The surface this binder covers, on nitrilotriacetate monooxygenase from Robiginitomaculum sp., consists of a short helix, a stretch of β-strand and the loops beside them. It offers nonpolar side chains to pack against and backbone groups to hydrogen-bond with. The binder is a 123-residue nanobody with three variable loops, CDR1, CDR2 and CDR3.

Target sequence: MNTTSFDKAEFRKTLGQFATGVTVITTLDGAGARVGITANSFNSLSMEPPLILWSLRNSAYSLPAFAQAEFFNVHILGLGQHELSKCFARRHTDKFGGIETSKGLGGTPVLPEHAALLECKTAHHYAGGDHVIIVGEVIKYSRKDMAPLVIHAGQYTRIND

Starting nanobody: QVQLVESGGGLVQAGGSLRLSCTASGRTSSIVNTAWFRQAPGKERDRVSAISSVSDDTWYHDSVKGRFTISRDNAKNTVYLQMNSLKPEDTAVYYCAALAFTPSRNTRLYFYWGQGTQVTVSS

Predicted complex (target, then binder):
């Protein structure tokens, strides 16, 4: 055995102790088709200018779309949306089947239900090992009085009281 | 800049195999992934498979899972696509593409494309 590495399974479980919200992030590809992916790597970055970040695996099916995207939408998911989260986490040929979207910045798809929405302009990409960090400038934002969907230790859950 | 040269295309009978190669030169350390795309006449260019430049993570389009295997040889700066059990619907021009960081101050990913190699699968 020629390399020493982390126990990846234990490392992933360790990271999973950090509870997060869940996002679905959407854009258009170069042909104008709707693209979306579930991410729990979302975080705030800056207030002035207003920036957020998230990361996407180098091998992700959706990376080409996000690499060329001028705009993208961050949907912070609400309680009860775990099936939507699962849908956009799996690779499917028609993730948007049965979902009516409206148009955001640049015609990008906006999902009808969410606890919060951030409409972003792509600012930067940075290398992050086996991921690309994607920075967005928040152009428009909104929130609803809706409890957020939470993930902890690989399980969907909710905030208690 | 990144330059990509494909090879290994050709004519093959249905059920046969081909191995495509994509050799990268230039700023190869800036590559984050390498992918194979294909474009049949009158169709849009579709992503077939991709491999991370850093890890062994791969991605496959559903239409090729189990039949195609992407791999890389870092010493040769070469990515391969092993295509088995070929079908007439696999007929297309196959393009190698690399996503890599530009050298500009505007830190962004950019696609660099090869010239393409024709794969024709006869029935």
């Amino acid at each position: 055995m020629n390399t020493t590495s982390f126990d990846k399974a234990e490392f992933r479980k360790t990271l999973g102790q950090f509870a997060t919200g869940v996002t679905v992030i959407t854009t258009l590809d170069g042909a104008g088709a709707r693209v979306g992916i579930t991410a729990n790597s979302f975080n705030s970055l800056s207030m002035e200018p207003p920036l957020i970040l998230w990361s996407l695996r180098n091998s992700a099916y959706s990376l080409p779309a996000f690499a060329q995207a001028e705009f993208f939408n961050v949907h912070i998911l609400g309680l009860g949306q775990h099936e939507l989260s699962k849908c956009f986490a799996r690779r499917h040929t028609d993730k948007f089947g049965g979902i009516e979207t409206s148009k955001g910045l640049g015609g990008t798809p906006v999902l009808p239900e969410h606890a919060a929405l951030l409409e972003c302009k792509t600012a930067h990409h940075y290398a992050g090992g086996d991921h690309v960090i994607i920075v967005g400038e928040v152009i428009k934002y909104s929130r609803k009085d809706m409890a957020p969907l939470v993930i902890h230790a690989g399980q969907y859950t909710r905030i208690n009281d | 800049q990144v330059q990509l040269v494909e090879s290994g295309g050709g004519l093959v009978q249905a059920g046969g195999s081909l191995r495509l190669s994509c050799t990268a030169s230039g700023r190869t350390s800036s590559i984050v992934n390498t992918a194979w795309f294909r474009q049949a006449p009158g169709k849009e260019r579709d992503r077939v498979s991709a491999i991370s430049s850093v890890s062994d993570d791969t991605w496959y389009h559903d239409s090729v899972k189990g039949r195609f295997t992407i791999s890389r040889d870092n010493a040769k700066n070469t990515v391969y696509l092993q295509m088995n059990s070929l079908k007439p619907e696999d007929t297309a021009v196959y393009y190698c593409a690399a996503l890599a960081f530009t050298p500009s101050r505007n830190t962004r990913l950019y696609f660099y494309w090869g010239q393409g190699t024709q794969v024709t699968v006869s029935s």

Numbering runs sequentially along each chain and follows no antibody scheme. Every structure here, and every verdict on whether binding rises, falls or holds, is computed rather than measured.

At the start, the nanobody's CDR3 spans the target's helix (Leu63, Pro64, Ala67) and strand (Thr122 to Ala127). CDR1 meets the target's Asn58 and Val132, while CDR2 lies against its Tyr61, Gly129 and Asp130. Each mutant is made from the running best, initially this design, and compared with it. Replacements are always in the nanobody.

We begin with isoleucine in place of Leu99; binding to the target holds steady, per the model. The leucine, in CDR3, packs against the target's Leu63 and Ala67, and the isoleucine against Leu63 and Pro64. One aliphatic side chain apparently serves as well as the other on this nonpolar helix. Leu99 stays.

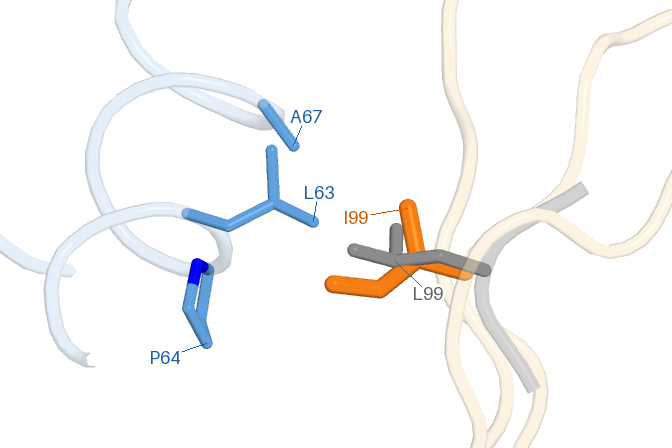
Isoleucine in place of Leu99 beside the target's Leu63, Pro64 and Ala67, with the old side chain gray, the new one orange and target residues blue. These views use one predicted model apiece and draw its polar contacts as dashes; the discussion ignores those that don't recur across predictions.

In this model, threonine in place of Asp57, lysine in place of Arg108 and glutamate in place of Phe111 appear to leave the nanobody far worse at binding. Originally, Asp57 sits near the like charge of the target's Asp130, Arg108 engages its Thr122 and His125, and Phe111 rests on its Pro64. The mutant yields no reliable complex, so we can neither read new contacts nor blame one replacement.

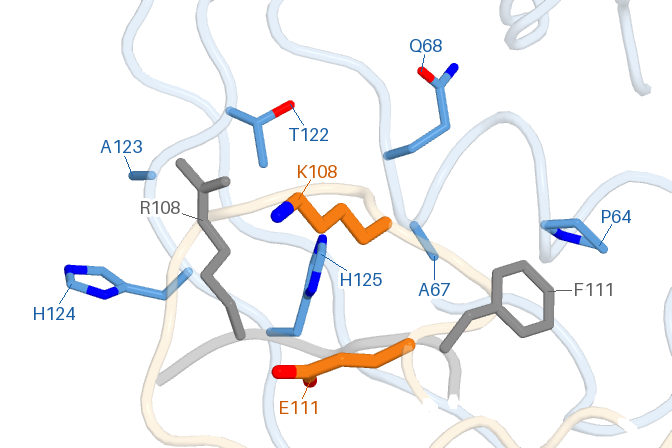
Lysine in place of Arg108 and glutamate in place of Phe111, overlaid on the earlier pose near the target's Pro64 and Thr122 to His125.

Introduced into the running best, glycines in place of Pro103 and Asn106, with glutamate in place of Phe111, produce a large predicted loss in binding. Of these CDR3 residues only Phe111 has a steady contact, and again the model cannot place the mutant with confidence. The glycines may make the loop too flexible, but this combination cannot establish that.

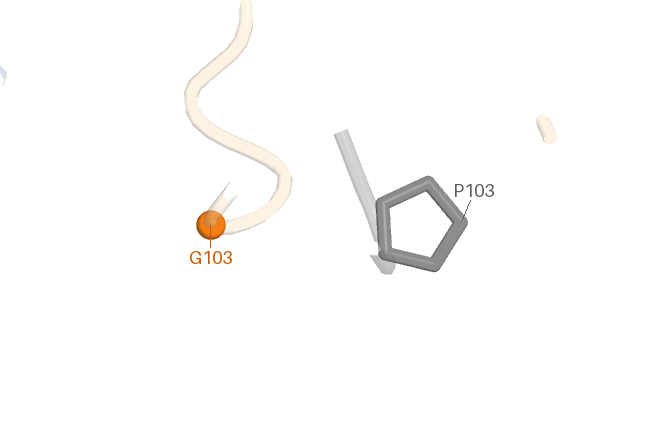
Glycine in place of Pro103, overlaid on the earlier pose, with no target residue near enough to draw.

The mutant with glycine in place of Ser55, serine in place of Arg105 and lysine in place of Tyr110 behaves as an improved binder in the prediction. Ser55, in CDR2, only grazes the target's Asp130, and the other two old residues make no lasting contact; nor do any of the new ones. Nearby, the nanobody's Thr107 gains packing on the target's His124, while its Arg108 stops packing on Thr122 and His125. These shifts do not clearly explain the gain. All three replacements enter the running best.

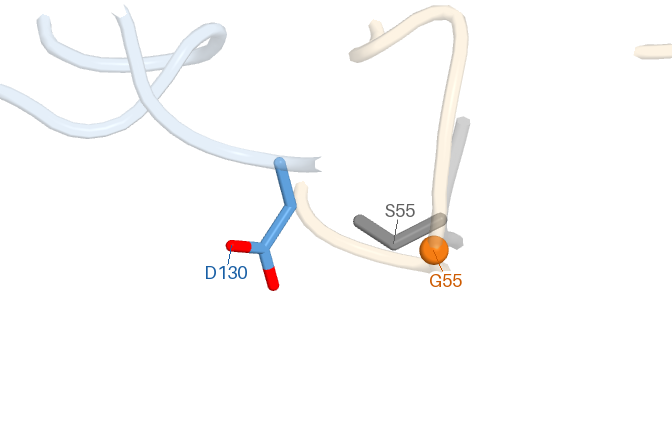
Glycine in place of Ser55, near the target's Asp130.

Next we try serine in place of Leu109; binding drops, per the model. This CDR3 leucine lies between helix and strand, against the target's Ala67, His125 and Val132. Serine keeps the backbone hydrogen bond to His125 and adds one from its side chain, but gives up the packing. The likely lesson is that a hydrogen bond does not pay for uncovering a largely nonpolar patch.

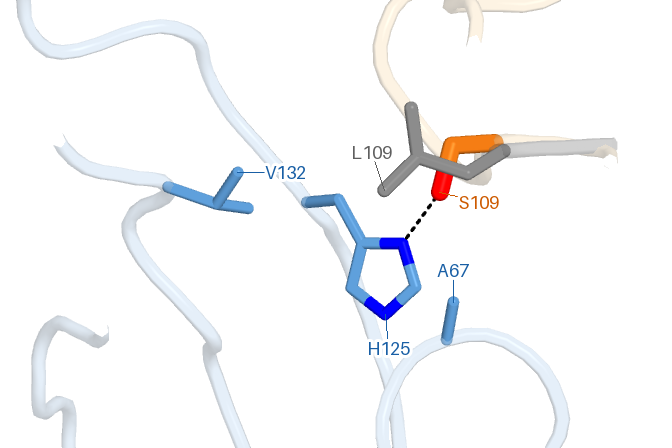
Serine in place of Leu109, with the target's Ala67, His125 and Val132.

In this model, glutamate in place of Phe111, now by itself, appears to leave the nanobody better at binding. The phenylalanine packs on the target's Pro64, which the glutamate only brushes. Elsewhere, the nanobody's Trp59 gains a hydrogen bond to the backbone of the target's Arg91, and its framework Arg47 loses one to the backbone of Tyr61. The benefit may come from a small resettling of the interface. Glu111 is carried forward: a replacement found in losing combinations need not be harmful itself.

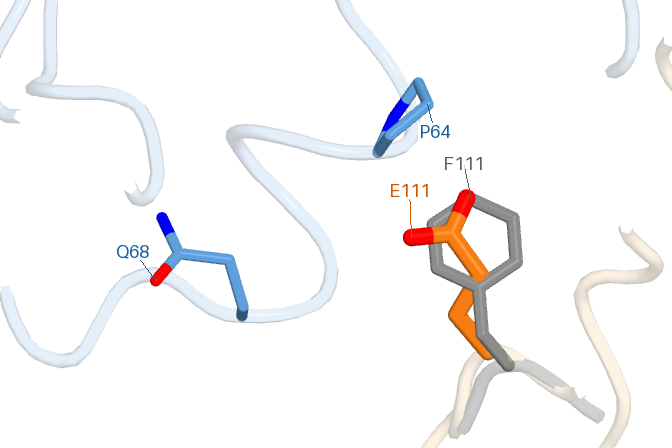
Glutamate in place of Phe111, beside the target's Pro64 and Gln68.

Introduced into the running best, serine in place of Pro103 produces no net change in predicted binding. Neither residue holds a contact with the target. The nanobody's Arg108 regains packing on the target's Thr122, while its Asp57 loses a salt bridge that the running best makes with the target's Arg91. The loop seems to tolerate losing this proline, but with nothing gained, Pro103 stays.

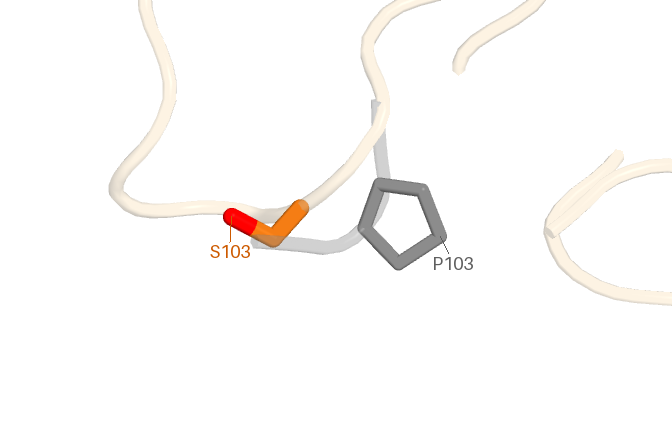
Serine in place of Pro103, with no target residue close enough to show.

The mutant with tyrosine in place of Asn33 and isoleucines in place of Leu99 and Leu109 behaves as a severely compromised binder in the model. Both isoleucines keep the leucines' contacts. In CDR1, however, Asn33's hydrogen bond to the backbone of the target's Asn58 gives way to a ring lying against Asn58, Ser59, Leu63 and Pro64. Trading a well-placed polar group for bulk is a plausible cause, although the tyrosine is not tested alone.

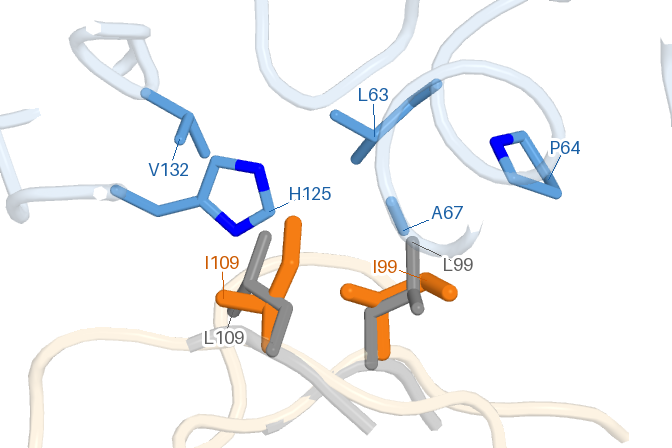
Isoleucines in place of Leu99 and Leu109, among the target's Leu63, Pro64, Ala67, His125 and Val132.

Now we try asparagine in place of Val54; binding drops sharply, per the model. The valine, in CDR2, packs on the target's Gly129, where the absence of a side chain allows a close approach. Asparagine finds no stable contact. The nanobody's Val32 and Ser52 also lose hydrogen bonds to the target's Asn58, and its Asp57 loses the salt bridge to Arg91. This small nonpolar contact seems to steady its neighbours.

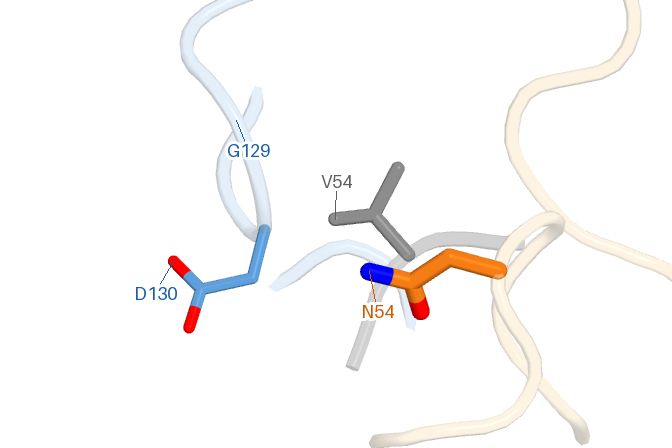
Asparagine in place of Val54, next to the target's Gly129 and Asp130.

In this model, tryptophans in place of Val32 and Arg108 appear to leave the nanobody much worse at binding. Val32 fits against the target's Asn58 and Val132, and Arg108 hydrogen-bonds to the backbone of its Thr122. No dependable pose emerges for the mutant. The large rings may not fit, though we cannot tell which matters.

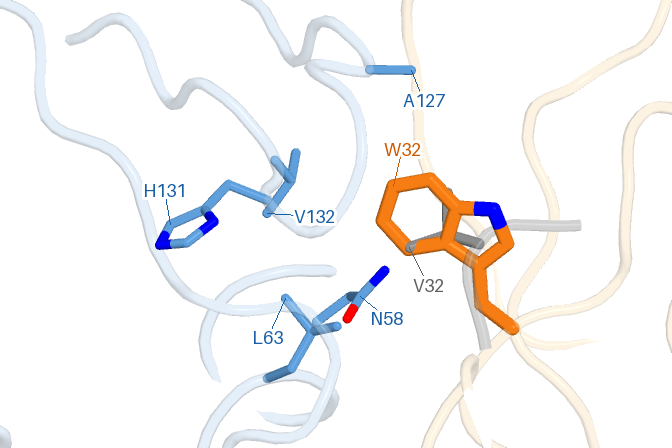
Tryptophan in place of Val32, with target residues including Asn58, Leu63 and Val132.

Introduced into the running best, glycine in place of Ser30 and glutamine in place of Asp56 produce a predicted gain in binding. Position 30, in CDR1, has no steady contact before or after, and the CDR2 glutamine gives up Asp56's salt bridge to the target's Lys8. The nanobody's Arg108 packs on the target's Thr122 and His125 again, while its Thr107 leaves Tyr126. Exposed salt bridges often contribute little, which may make this one expendable, but the source of the gain is unclear. Both replacements are kept.

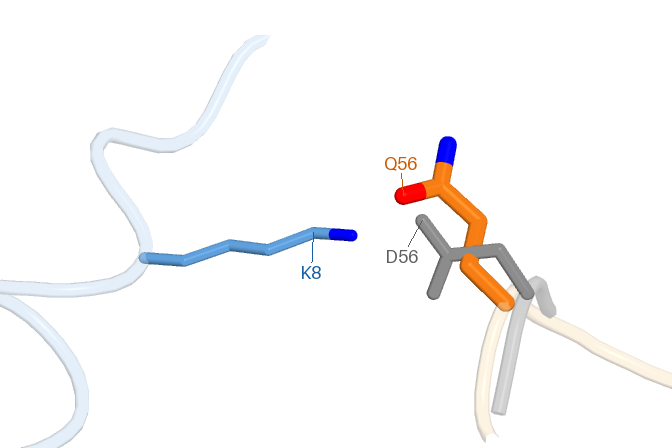
Glutamine in place of Asp56, near the target's Lys8.

The mutant with proline in place of Asn106 behaves as an improved binder in the calculation. The asparagine has no lasting contact, and the proline only skims the target's His125. Its neighbour Thr107, though, gains a hydrogen bond to the target's His124 and recovers packing on Tyr126. Proline restricts the backbone, and may hold CDR3 in a shape that suits the strand. Pro106 joins the running best.

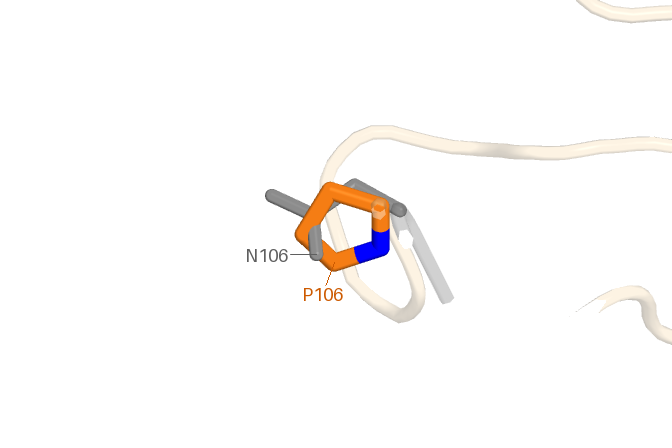
Proline in place of Asn106, with no target residue within drawing range.

We then try serine in place of Val54; binding drops steeply, per the model. As with asparagine, the valine's contact with the target's Gly129 disappears, and the nanobody's Val32 and Ser52 lose their hydrogen bonds to the target's Asn58. Two polar residues of different sizes give the same pattern, suggesting that valine's nonpolar, branched shape is what counts.

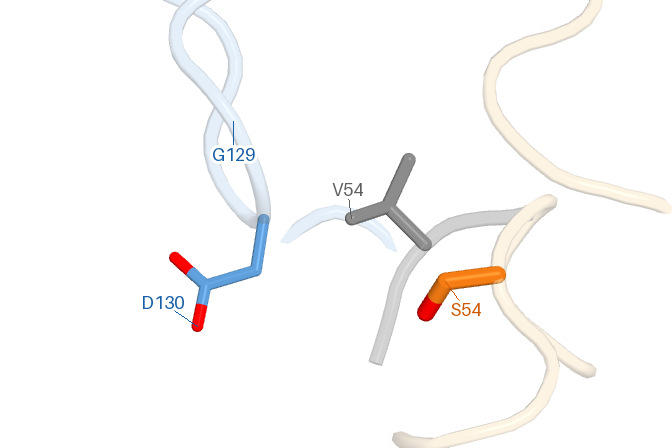
Serine in place of Val54, next to the target's Gly129 and Asp130.

In this model, tyrosine in place of Leu109 appears to leave the nanobody far worse at binding. The ring still packs on the target's Ala67, His125 and Val132, but the backbone hydrogen bond to His125 is lost. The nanobody's Thr107 also loses its bond to His124, and its Arg47 and Leu99 come away from Pro64. Tyrosine is probably too large and wedges the surfaces apart.

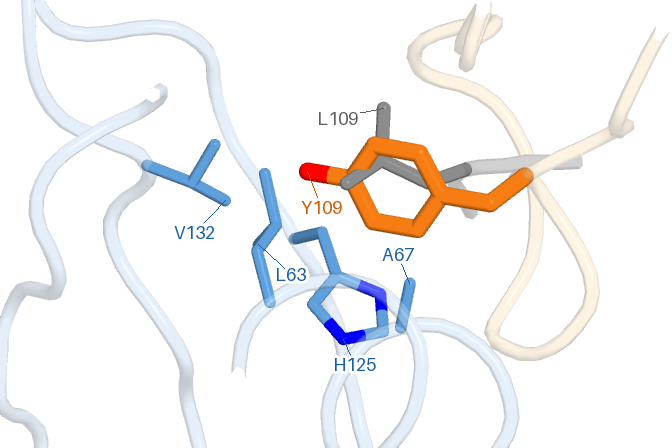
Tyrosine in place of Leu109, among the target's Leu63, Ala67, His125 and Val132.

Introduced into the running best, serine in place of Thr58 and tyrosine in place of Phe101 produce a loss in predicted binding. Position 58, in CDR2, keeps its backbone hydrogen bond to the target's Arg91. The tyrosine, in CDR3, preserves phenylalanine's packing on the target's His125, Tyr126 and Ala127 and adds hydrogen bonds to their backbone, while the nanobody's Val32 loses its bond to Asn58. Burying a hydroxyl may cost more than the new bonds return, but neither replacement is isolated.

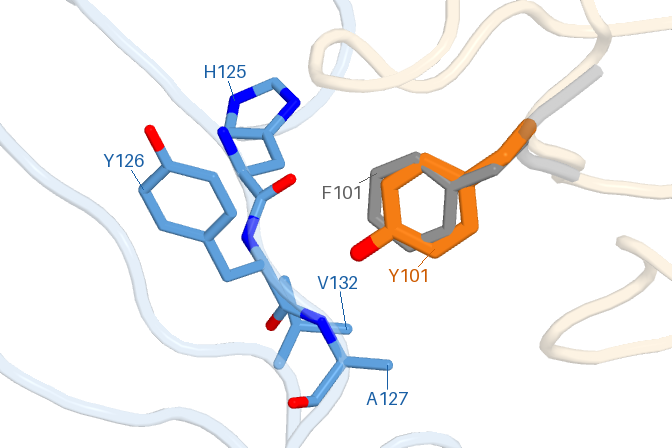
Tyrosine in place of Phe101, against the target's His125, Tyr126, Ala127 and Val132.

The mutant with aspartate in place of Asn33, tyrosine in place of Phe101 and asparagine in place of Leu109 behaves as a badly compromised binder in the model. The original residues hold the target's Asn58, its strand, and the patch around Ala67 and Val132, respectively. No trustworthy complex is predicted. Added polarity at all three sites is a reasonable suspect, and the change at 109 echoes the serine result.

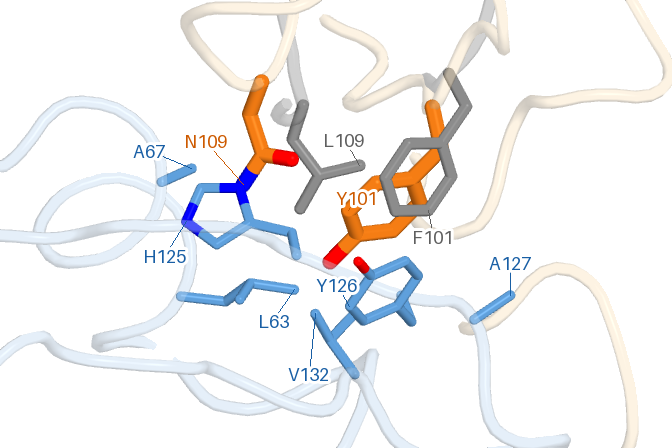
Asparagine in place of Leu109 and tyrosine in place of Phe101, overlaid on the earlier pose near the target's Ala67, His125 to Ala127 and Val132.

Next we try leucine in place of Trp59, glutamine in place of Arg108 and threonine in place of Leu109; binding drops heavily, per the model. In CDR2, leucine still packs on the target's Ser59 and Tyr61 but cannot make tryptophan's hydrogen bond to the Arg91 backbone, and the neighbouring Thr58 loses its bond to Arg91 too. Glutamine trades packing on the target's Thr122 and His125 for a bond to the Ala123 backbone. Threonine gains a bond to His125 but leaves Ala67 and Val132. Any of these losses could contribute.

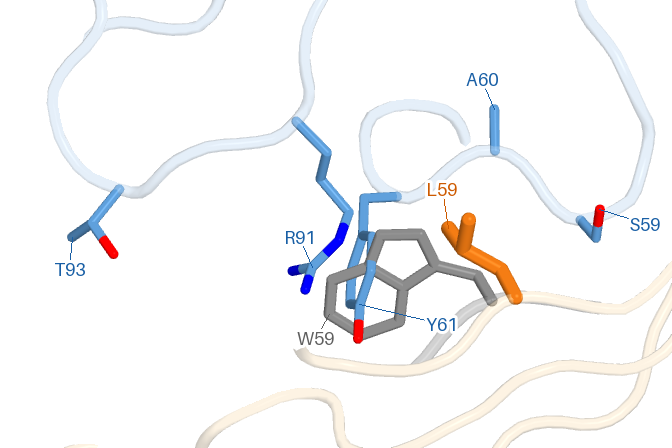
Leucine in place of Trp59, with target residues including Ser59, Tyr61 and Arg91.

In this model, aspartate in place of Phe101 appears to leave the nanobody much worse at binding. The ring lies along the target's His125, Tyr126 and Ala127, whereas aspartate keeps no steady contact. A short, charged side chain presumably cannot cover this stretch and is costly to remove from water. Phe101 stays.

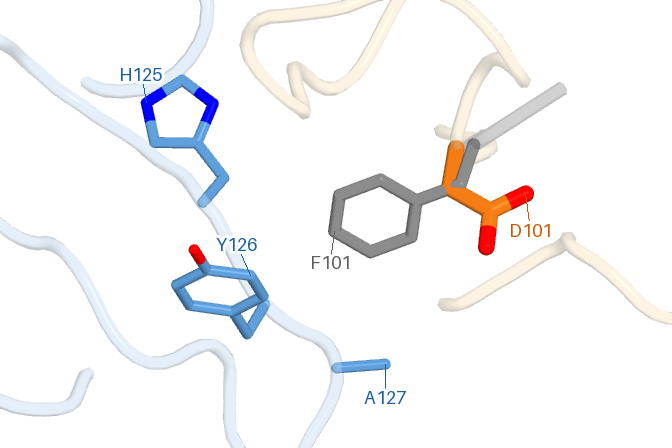
Aspartate in place of Phe101, beside the target's His125, Tyr126 and Ala127.

The best design overall is the one that gained Pro106. It also carries Gly30, Gly55, Gln56, Ser105, Lys110 and Glu111, and is predicted to bind far better than the start, with a confidently modelled interface.

Final nanobody: QVQLVESGGGLVQAGGSLRLSCTASGRTSGIVNTAWFRQAPGKERDRVSAISSVGQDTWYHDSVKGRFTISRDNAKNTVYLQMNSLKPEDTAVYYCAALAFTPSSPTRLKEYWGQGTQVTVSS

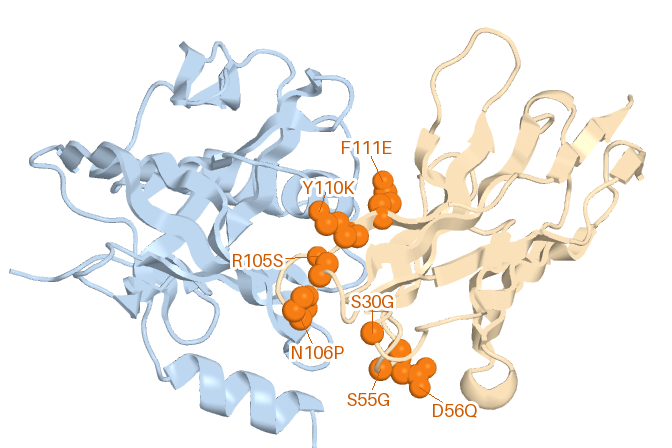
The final complex, with the target pale blue, the nanobody pale orange and side chains that differ from the start as orange spheres.

What does this target want from a binder? The predictions favor a nonpolar core of well-matched sizes: leucine at nanobody position 109 against the target's Ala67, His125 and Val132, phenylalanine at 101 along its strand, leucine or isoleucine at 99 on its helix, and valine at 54 against its Gly129.

Around that core, the modelled interface relies on hydrogen bonds. The nanobody's Val32, Asn33 and Ser52 hold the target's Asn58; Thr58 and Trp59 hold Arg91; Arg47 reaches the Ala60 backbone; and Thr107 pairs with His124 and His125, beside the packing of Arg108. The nanobody's Asp57 ends up in a salt bridge with the target's Arg57. None of these nanobody residues is replaced alone, so their individual worth is less certain.

The predictions argue against small polar residues or a bulky ring at 109, polar residues at 54, aspartate at 101 and, more tentatively, large aromatics at 32 or 33. They favor preserving the core and exploring its margins, where all the retained replacements lie, including proline at 106 and glutamate at 111.